Designing an antibody Fv against L-rhamnose mutarotase

A protein surface rich in charged side chains is already well served by water. A binder must displace that water and repay the cost with well-placed hydrogen bonds and opposite charges, while covering what nonpolar surface it can find. This is the problem posed by a largely helical site on L-rhamnose mutarotase from Lentisphaerota, where glutamates mingle with lysines, histidines and an arginine. All structures and binding outcomes described here come from computation, not measurement.

Target sequence: MIRKAFYMEIQPGRIAEYTRVHNPIPEELAAIIKRHGVHNYSIFHHPGTNAMFGYMEIESEEEFAKIGSYECCHKWWKQMTENLVCAAPGADKAKEEEMNEVFHLD

Starting Fv: VH: EVQLVQSGAEVKKPGESLKISCQAFGYTFTSGLIEWIRQMPGQGLEWIGLIASSYGTANYNENFKGQATLSADKSSSTAYLQWSSLKASDTAMYFCAREVYSKYGATVLDYWGQGTMVTVSS VL: DVVMTQTPLSLPVTPGEPASISCTSGQSSLHSDANTYLHWYLQKPGQSPKLLIYKVSNRASGVPDRFSGSGSGTDFTLKISRVEAEDVGVYFCSQSLGTPTTFGQGTKLEIK

The predicted pose of the binder on its target:
Amino acid sequence: MIRKAFYMEIQPGRIAEYTRVHNPIPEELAAIIKRHGVHNYSIFHHPGTNAMFGYMEIESEEEFAKIGSYECCHKWWKQMTENLVCAAPGADKAKEEEMNEVFHLD
Amino acid sequence: EVQLVQSGAEVKKPGESLKISCQAFGYTFTSGLIEWIRQMPGQGLEWIGLIASSYGTANYNENFKGQATLSADKSSSTAYLQWSSLKASDTAMYFCAREVYSKYGATVLDYWGQGTMVTVSS
Amino acid sequence: DVVMTQTPLSLPVTPGEPASISCTSGQSSLHSDANTYLHWYLQKPGQSPKLLIYKVSNRASGVPDRFSGSGSGTDFTLKISRVEAEDVGVYFCSQSLGTPTTFGQGTKLEIK
């Protein structure tokens, strides 16, 4: 299993709506994510800064990359630009920054 | 009651094309995936691919890329399997089956269509 | 692709006797949710496959308790405590974590 983490920022005042639409996420989206080998997917909010931290584990990079082929995933990511900080106006997906693992204990 | 109803049996000649329908009842069609499986006479089960019902994005078994095309029409809650340039070795029973997350977590095919027999002979 | 191997491929059974079918997967389908995504389907004569056991040991709705699944890692077993005439058909194990979904060759259960 490969561990992945990423950083995002929530727009001021948007965490309640973000939380609502993720609990639960659409059934089809959940099926796709799970079908392509994603495990332990959590997104954490730091209230003091509005930082957002995503964590997941994947079976393989090849299988994970297939998630990016689904139009419903792209529609979901576009919808999330209403809540998350983007790199530019009119972006199709929120700004995400990959994070490096610095420690792991089994 | 969840049900998948497939189109009727077909007799084809080599080189012809095929289009099978799979209409879903009793659940929200766009909430899950439809998987397609075939079974040649006296043989086991072979996965063709899957389709996400909402926008019709498909993933295929590498062995069938270029031959099989999956599509979905959410307004009629119907998934389709198309097969180009049939060969005698494509003679099989073709099944659709659904996968939904909320009932089983993932990857479980809990309801199957009745099957569509396709016979390809010269 | 994950290869699924079933034994035996043919299983004649006297009614009332137990039956056991083995399935070996080429790699584990254990998920971090602590479930193994290995399933059993039954195809009765002239019918489509139907879900029998999901995630190793969970019986699908309407499946009699004489059916049980067990196993871990890559080795799994389906057991029928007392075979009845209605149990005839072909039993398939399947794994479906990742693509493609793969199936065992099938075990044909018959009454002798």

The prefixes H: and L: mark the antibody's heavy and light chains, and residues without a prefix belong to the target. Numbering is sequential along each chain and follows no antibody scheme. Each candidate is made from the current lead, the best design so far, and compared with it.

Candidate 1. Swapping H:Ser31 to Thr and H:Ala52 to Arg is predicted to be highly damaging. In the starting design, H:Ser31 of CDR-H1 hydrogen-bonds to Glu28, backbone to backbone, while H:Ala52 of CDR-H2 rests against Glu28 and Tyr70. The variant cannot be placed reliably on the target, so its contacts are unknown. Arginine may be too large for the space that alanine fills, but the effects of the two swaps cannot be separated. The starting design remains the current lead.

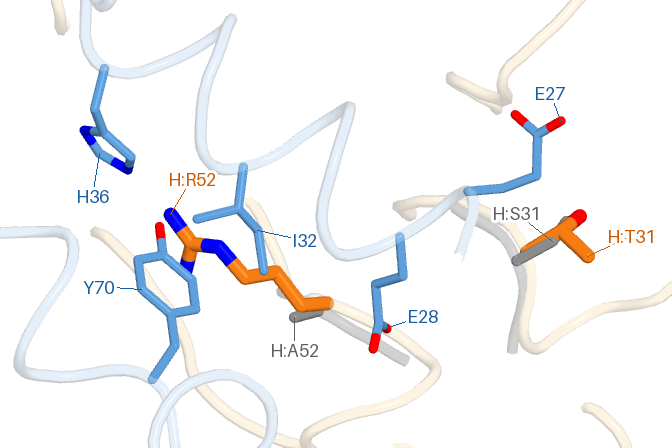
H:Ser31 to Thr and H:Ala52 to Arg are overlaid on the earlier pose near Glu28 and Tyr70, with old side chains in gray, new ones in orange and target residues in blue. Each close-up shows one of several predicted models, with close polar atoms joined by dashes; some don't hold up in repeat predictions, and the text doesn't count them.

Candidate 2. With H:Thr57 to Asn and L:Thr99 to Asn, predicted affinity is much lower. H:Thr57 lies against Ser69 and Tyr70 and hydrogen-bonds to the backbone of Glu71. L:Thr99, in CDR-L3, hydrogen-bonds to Glu63 and Lys66. Asparagine is also polar, but it lacks threonine's methyl group and holds its polar atoms farther out, which could spoil either fit. No dependable model of the complex emerges, and neither swap is kept.

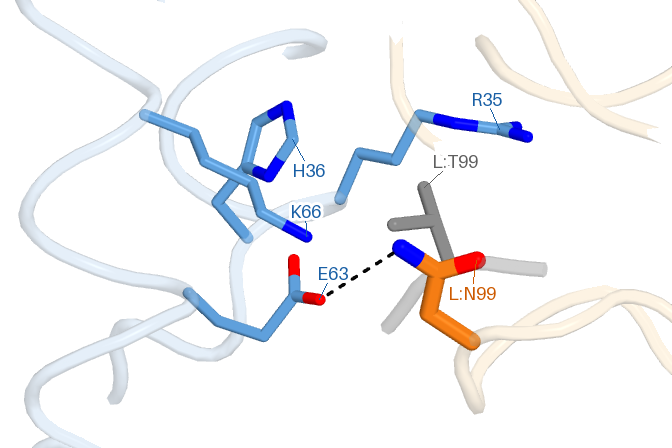
L:Thr99 to Asn is shown with Arg35, His36, Glu63 and Lys66.

Candidate 3. H:Asn59 to Asp is predicted to be severely damaging and is dropped. The asparagine hydrogen-bonds to Tyr70, while the variant's binding geometry is uncertain. Aspartate has almost the same shape, so chemistry is the likelier cause: it removes a hydrogen-bond donor and brings a negative charge that is costly to take out of water.

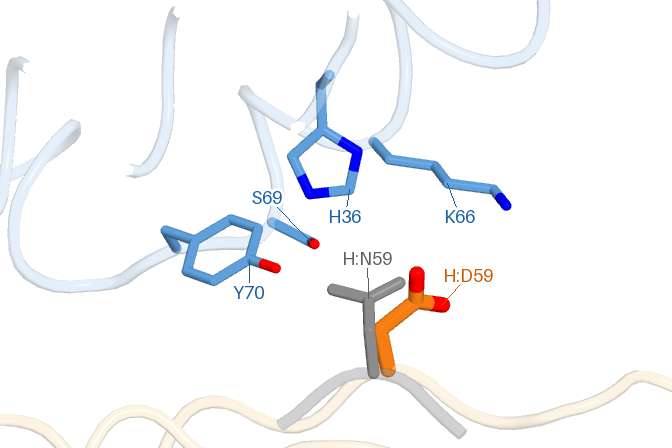
H:Asn59 to Asp appears beside His36, Lys66, Ser69 and Tyr70.

Candidate 4. H:Gly32 to Ser is predicted to be advantageous, and this candidate becomes the current lead. The residue only grazes Glu28 before and after the swap, so contacts do not explain the gain. One possibility is that serine, being less flexible than glycine, steadies CDR-H1 between the contact residues H:Ser31 and H:Leu33.

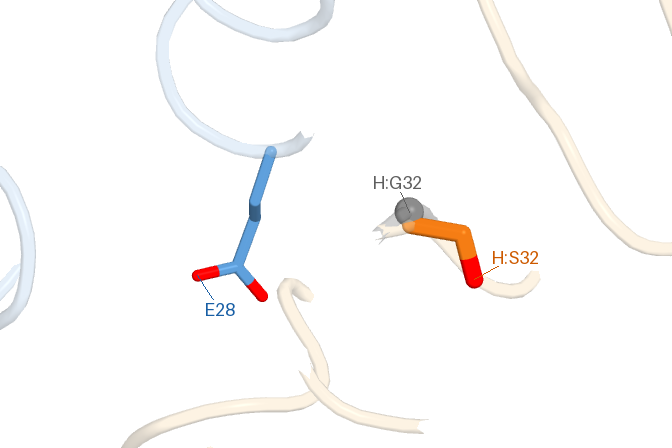
H:Gly32 to Ser is drawn with Glu28.

Candidate 5. Changing H:Leu50 to Gln lowers predicted affinity sharply. Leucine sits against Arg35 and Tyr70, offering a nonpolar surface that suits both an arginine's hydrocarbon stem and an aromatic ring. Glutamine probably puts an amide where it has no good partner, although the variant yields no trustworthy pose in which to check this. The leucine stays.

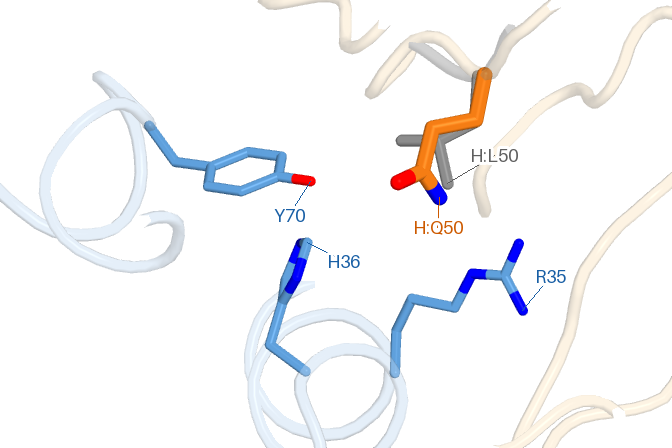
H:Leu50 to Gln is seen near Arg35, His36 and Tyr70.

Candidate 6. Pairing L:Ser96 to Glu with L:Gly98 to His gives far lower predicted affinity. In the current lead, L:Ser96 just brushes Arg35, while the backbone of L:Gly98 hydrogen-bonds to both its backbone and its side chain. Larger residues may keep CDR-L3 from approaching so closely. The variant's placement is unresolved, however, and neither swap can be blamed alone. Both are discarded.

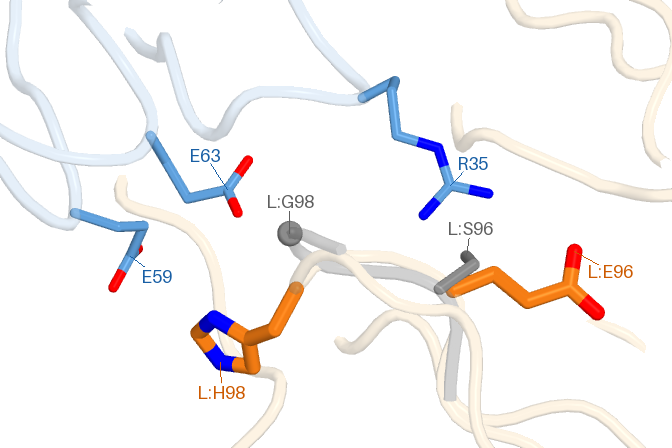
L:Ser96 to Glu and L:Gly98 to His are laid onto the earlier pose beside Arg35, Glu59 and Glu63.

Candidate 7. After H:Gly105 to Glu, predicted affinity is higher, and the swap joins the current lead. Neither residue makes a persistent target contact from this CDR-H3 position. Elsewhere, L:His31 now meets Met1 and L:Tyr37 gains a hydrogen bond to the backbone of Lys34, while L:Thr99 loses its packing against Arg35. The benefit therefore seems indirect, perhaps arising from a change in loop shape that adjusts how the light chain sits.

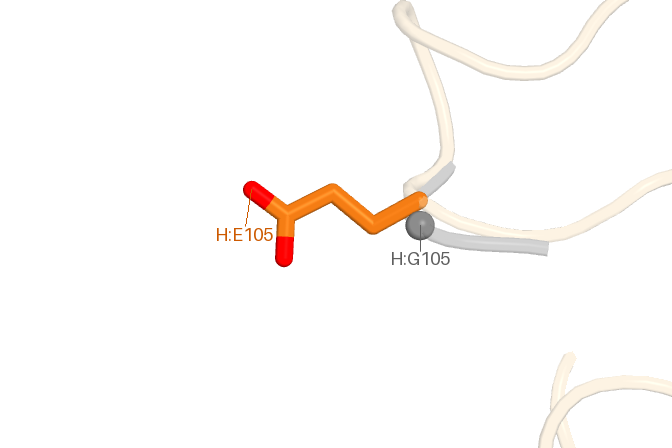
H:Gly105 to Glu is shown with no target residue near enough to draw.

Candidate 8. L:Ser96 to Asp is predicted to be very damaging and is not carried forward. In the current lead, the serine hydrogen-bonds to Arg35 through its backbone, whereas the variant finds no convincing pose. An acid near an arginine sounds attractive, but a backbone contact does not mean that the side chain points toward the partner. The carboxylate may instead disturb the loop or repel H:Glu35 and H:Glu99, which already pair with Arg35. That reading also fits the glutamate in candidate 6.

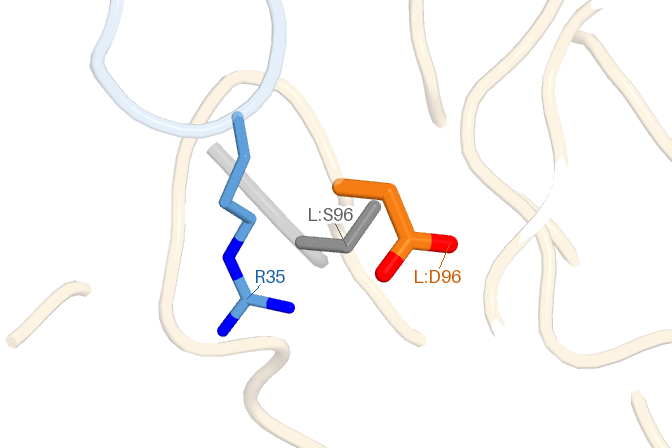
L:Ser96 to Asp is superimposed on the earlier pose next to Arg35.

Candidate 9. Swapping H:Leu50 to Arg makes predicted affinity much lower, so the current lead stands. Leucine's neighbors are still Arg35 and Tyr70, and the new arginine's contacts cannot be assigned with confidence. Repulsion from Arg35 may contribute, but neutral glutamine also fares badly here. The simpler inference covering both is that this position needs a compact, nonpolar side chain.

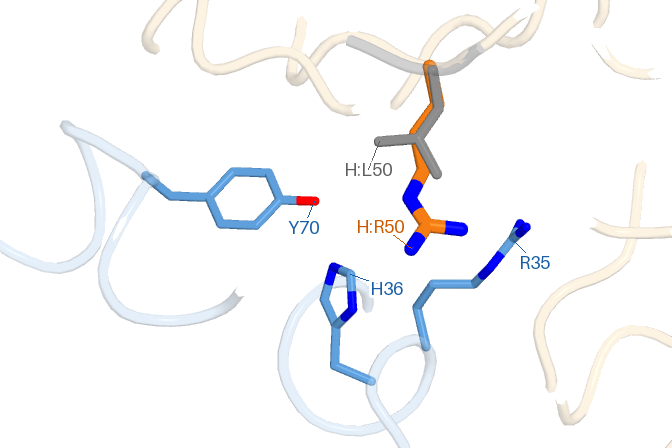
H:Leu50 to Arg is overlaid on the earlier pose with Arg35, His36 and Tyr70.

Candidate 10. Together, H:Glu99 to Ser and H:Tyr101 to Val are predicted to be strongly damaging. The glutamate forms a salt bridge with Arg35, which serine hardly reaches. Valine retains tyrosine's contact with Ala31 and Lys34 and makes a backbone hydrogen bond to Glu27, but it no longer covers Ala30. L:Tyr37 and L:Ser96 also lose their hydrogen bonds to Lys34 and Arg35, respectively. New contacts, such as H:Leu33 against Arg35, evidently do not compensate. The lost salt bridge is a plausible cause, though it is not tested alone, and both swaps are set aside.

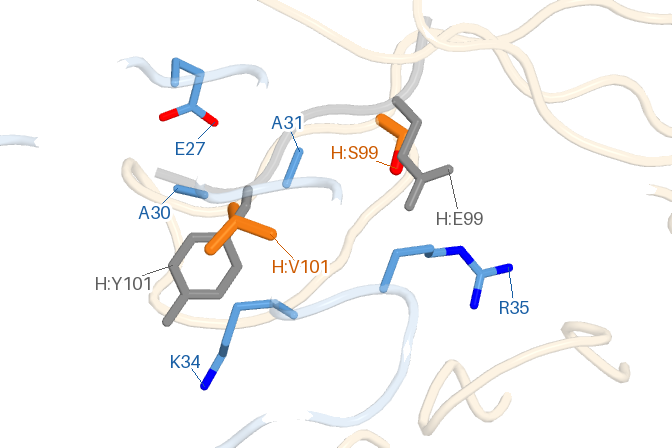
H:Glu99 to Ser and H:Tyr101 to Val appear with Glu27, Ala30, Ala31, Lys34 and Arg35.

Candidate 11. H:Thr57 to Ile brings a steep fall in predicted affinity. Threonine touches Tyr70 and hydrogen-bonds to the backbone of Glu71. Isoleucine keeps the branched shape but is larger and has no hydroxyl, and its complex cannot be modelled reliably. The position appears to need a short side chain with a precisely placed hydroxyl, which the asparagine of candidate 2 also lacks. Threonine is retained.

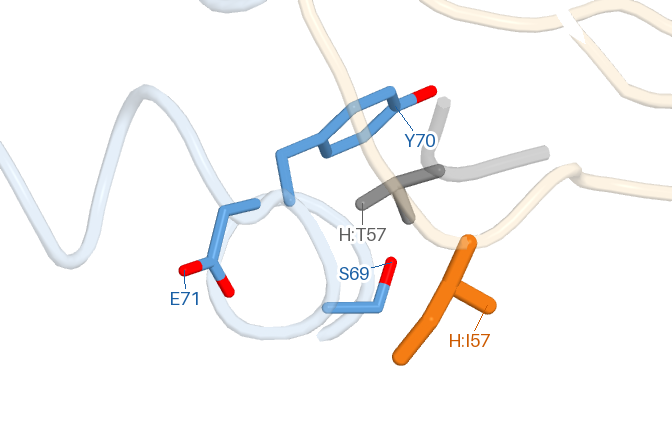
H:Thr57 to Ile is shown alongside Ser69, Tyr70 and Glu71.

Candidate 12. Combining H:Ser53 to Thr with H:Ser102 to Arg is predicted to be advantageous, and both swaps enter the current lead. H:Thr53 makes the same backbone hydrogen bond to Glu28 as the serine it replaces. H:Ser102 simply hydrogen-bonds to Glu27, whereas H:Arg102 lies along that glutamate, forms a salt bridge with it and bonds to it through its own backbone. The arginine also reaches the backbone of Ile25. Its length and charge suit this acidic patch and offer the more visible explanation, but the gain can be credited only to the pair.

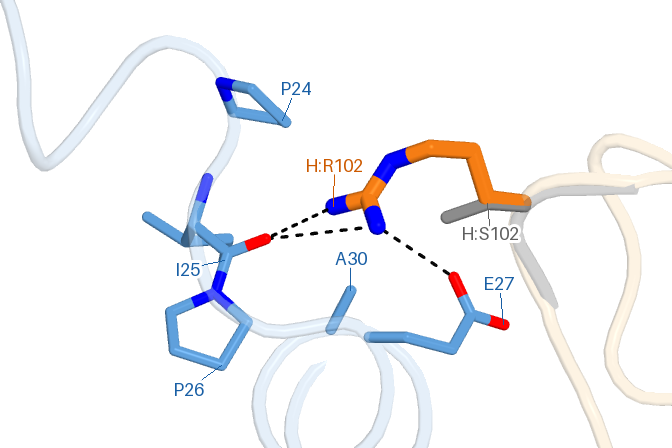
H:Ser102 to Arg is drawn with Pro24, Ile25, Pro26, Glu27 and Ala30.

Candidate 13. With L:Gly98 to Tyr, predicted affinity is lower. Tyrosine adds contact with Glu59 and preserves a backbone hydrogen bond to Arg35, but glycine's backbone-to-backbone bond with that residue disappears. H:Glu99 and H:Thr107 also stop packing against Arg35, although contacts appear elsewhere, including H:Ala52 with Ile32. The bulky ring seems to loosen the fit around Arg35, as histidine may in candidate 6. The current lead keeps its glycine.

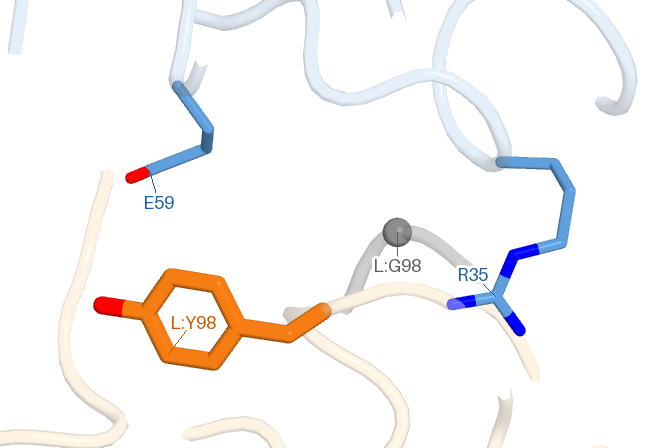
L:Gly98 to Tyr is shown near Arg35 and Glu59, with the old binder laid onto the new pose.

Candidate 14. H:Ser32 to Gly, the reverse of candidate 4, is predicted to be highly damaging. Again, either residue makes only glancing contact with Glu28. Farther away, H:Glu99 loses its packing against Arg35, and hydrogen bonds around CDR-L1 rearrange: L:His31 and L:Ser32 gain bonds to His39, while L:Asp33 loses its bond to His39 and L:Tyr37 its bond to Lys34. Local contacts cannot account for so large an effect, but the swaps in both directions suggest a structural role for serine, which stays.

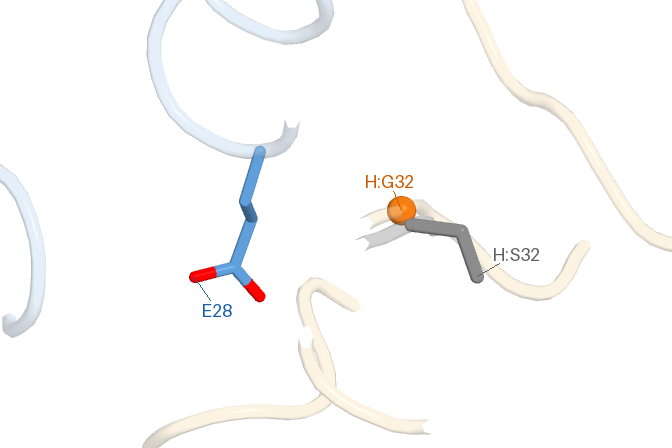
H:Ser32 to Gly is seen beside Glu28.

Candidate 15. L:Asp33 to Phe is predicted to be tolerated, with essentially no change in expected affinity. Aspartate forms a salt bridge with Lys34 and a hydrogen bond with His39. Phenylalanine gives these up and rests against Met1 and His39, so nonpolar contact may roughly offset the lost polar bonds. With no clear gain, the current lead is unchanged.

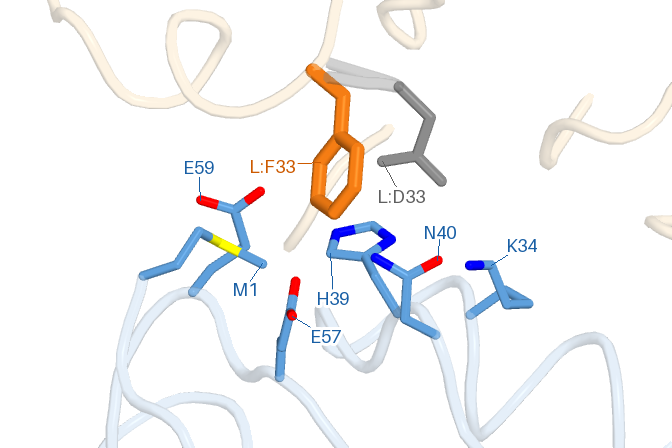
L:Asp33 to Phe appears among Met1, Lys34, His39, Asn40, Glu57 and Glu59.

The best design overall is candidate 12, which carries H:Gly32 to Ser, H:Ser53 to Thr, H:Ser102 to Arg and H:Gly105 to Glu with the original light chain. Its predicted affinity is much higher than that of the starting design, and its interface is modelled with confidence.

Final Fv: VH: EVQLVQSGAEVKKPGESLKISCQAFGYTFTSSLIEWIRQMPGQGLEWIGLIATSYGTANYNENFKGQATLSADKSSSTAYLQWSSLKASDTAMYFCAREVYRKYEATVLDYWGQGTMVTVSS VL: DVVMTQTPLSLPVTPGEPASISCTSGQSSLHSDANTYLHWYLQKPGQSPKLLIYKVSNRASGVPDRFSGSGSGTDFTLKISRVEAEDVGVYFCSQSLGTPTTFGQGTKLEIK

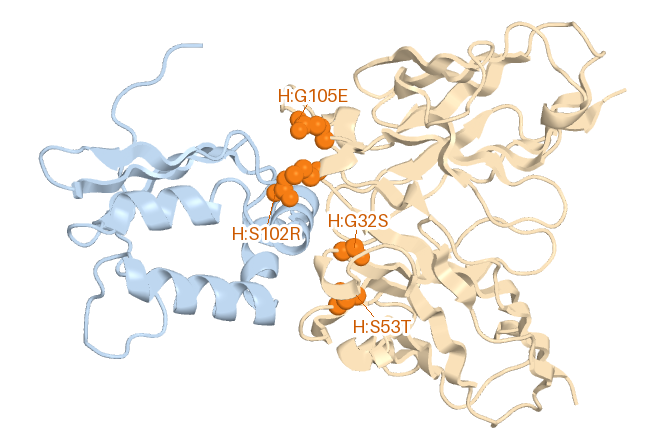
The whole final complex is shown with the target in pale blue, the binder in pale orange and the side chains that differ from the start as orange spheres.

For this target, the predictions favor a binder that closely surrounds Arg35. The acids H:Glu35 and H:Glu99 supply salt bridges, while the small residues L:Ser96 and L:Gly98 offer backbone hydrogen bonds. Around Tyr70, they favor nonpolar H:Leu50, a neutral amide at H:Asn59, the hydroxyl of H:Thr57 and probably a small residue such as H:Ala52. Glu28 takes hydrogen bonds from CDR-H1 and CDR-H2, H:Tyr101 covers the adjoining helix, and Glu27 pairs with the long, positive H:Arg102, favored in combination with H:Thr53. H:Ser32 and H:Glu105 are preferred to glycine despite making little or no contact, and the position of L:Asp33 accepts an aromatic ring as well as an acid. The predictions argue against polar or charged replacements for H:Leu50, acids in place of H:Asn59 or L:Ser96, loss of the H:Thr57 hydroxyl, and added bulk at L:Gly98.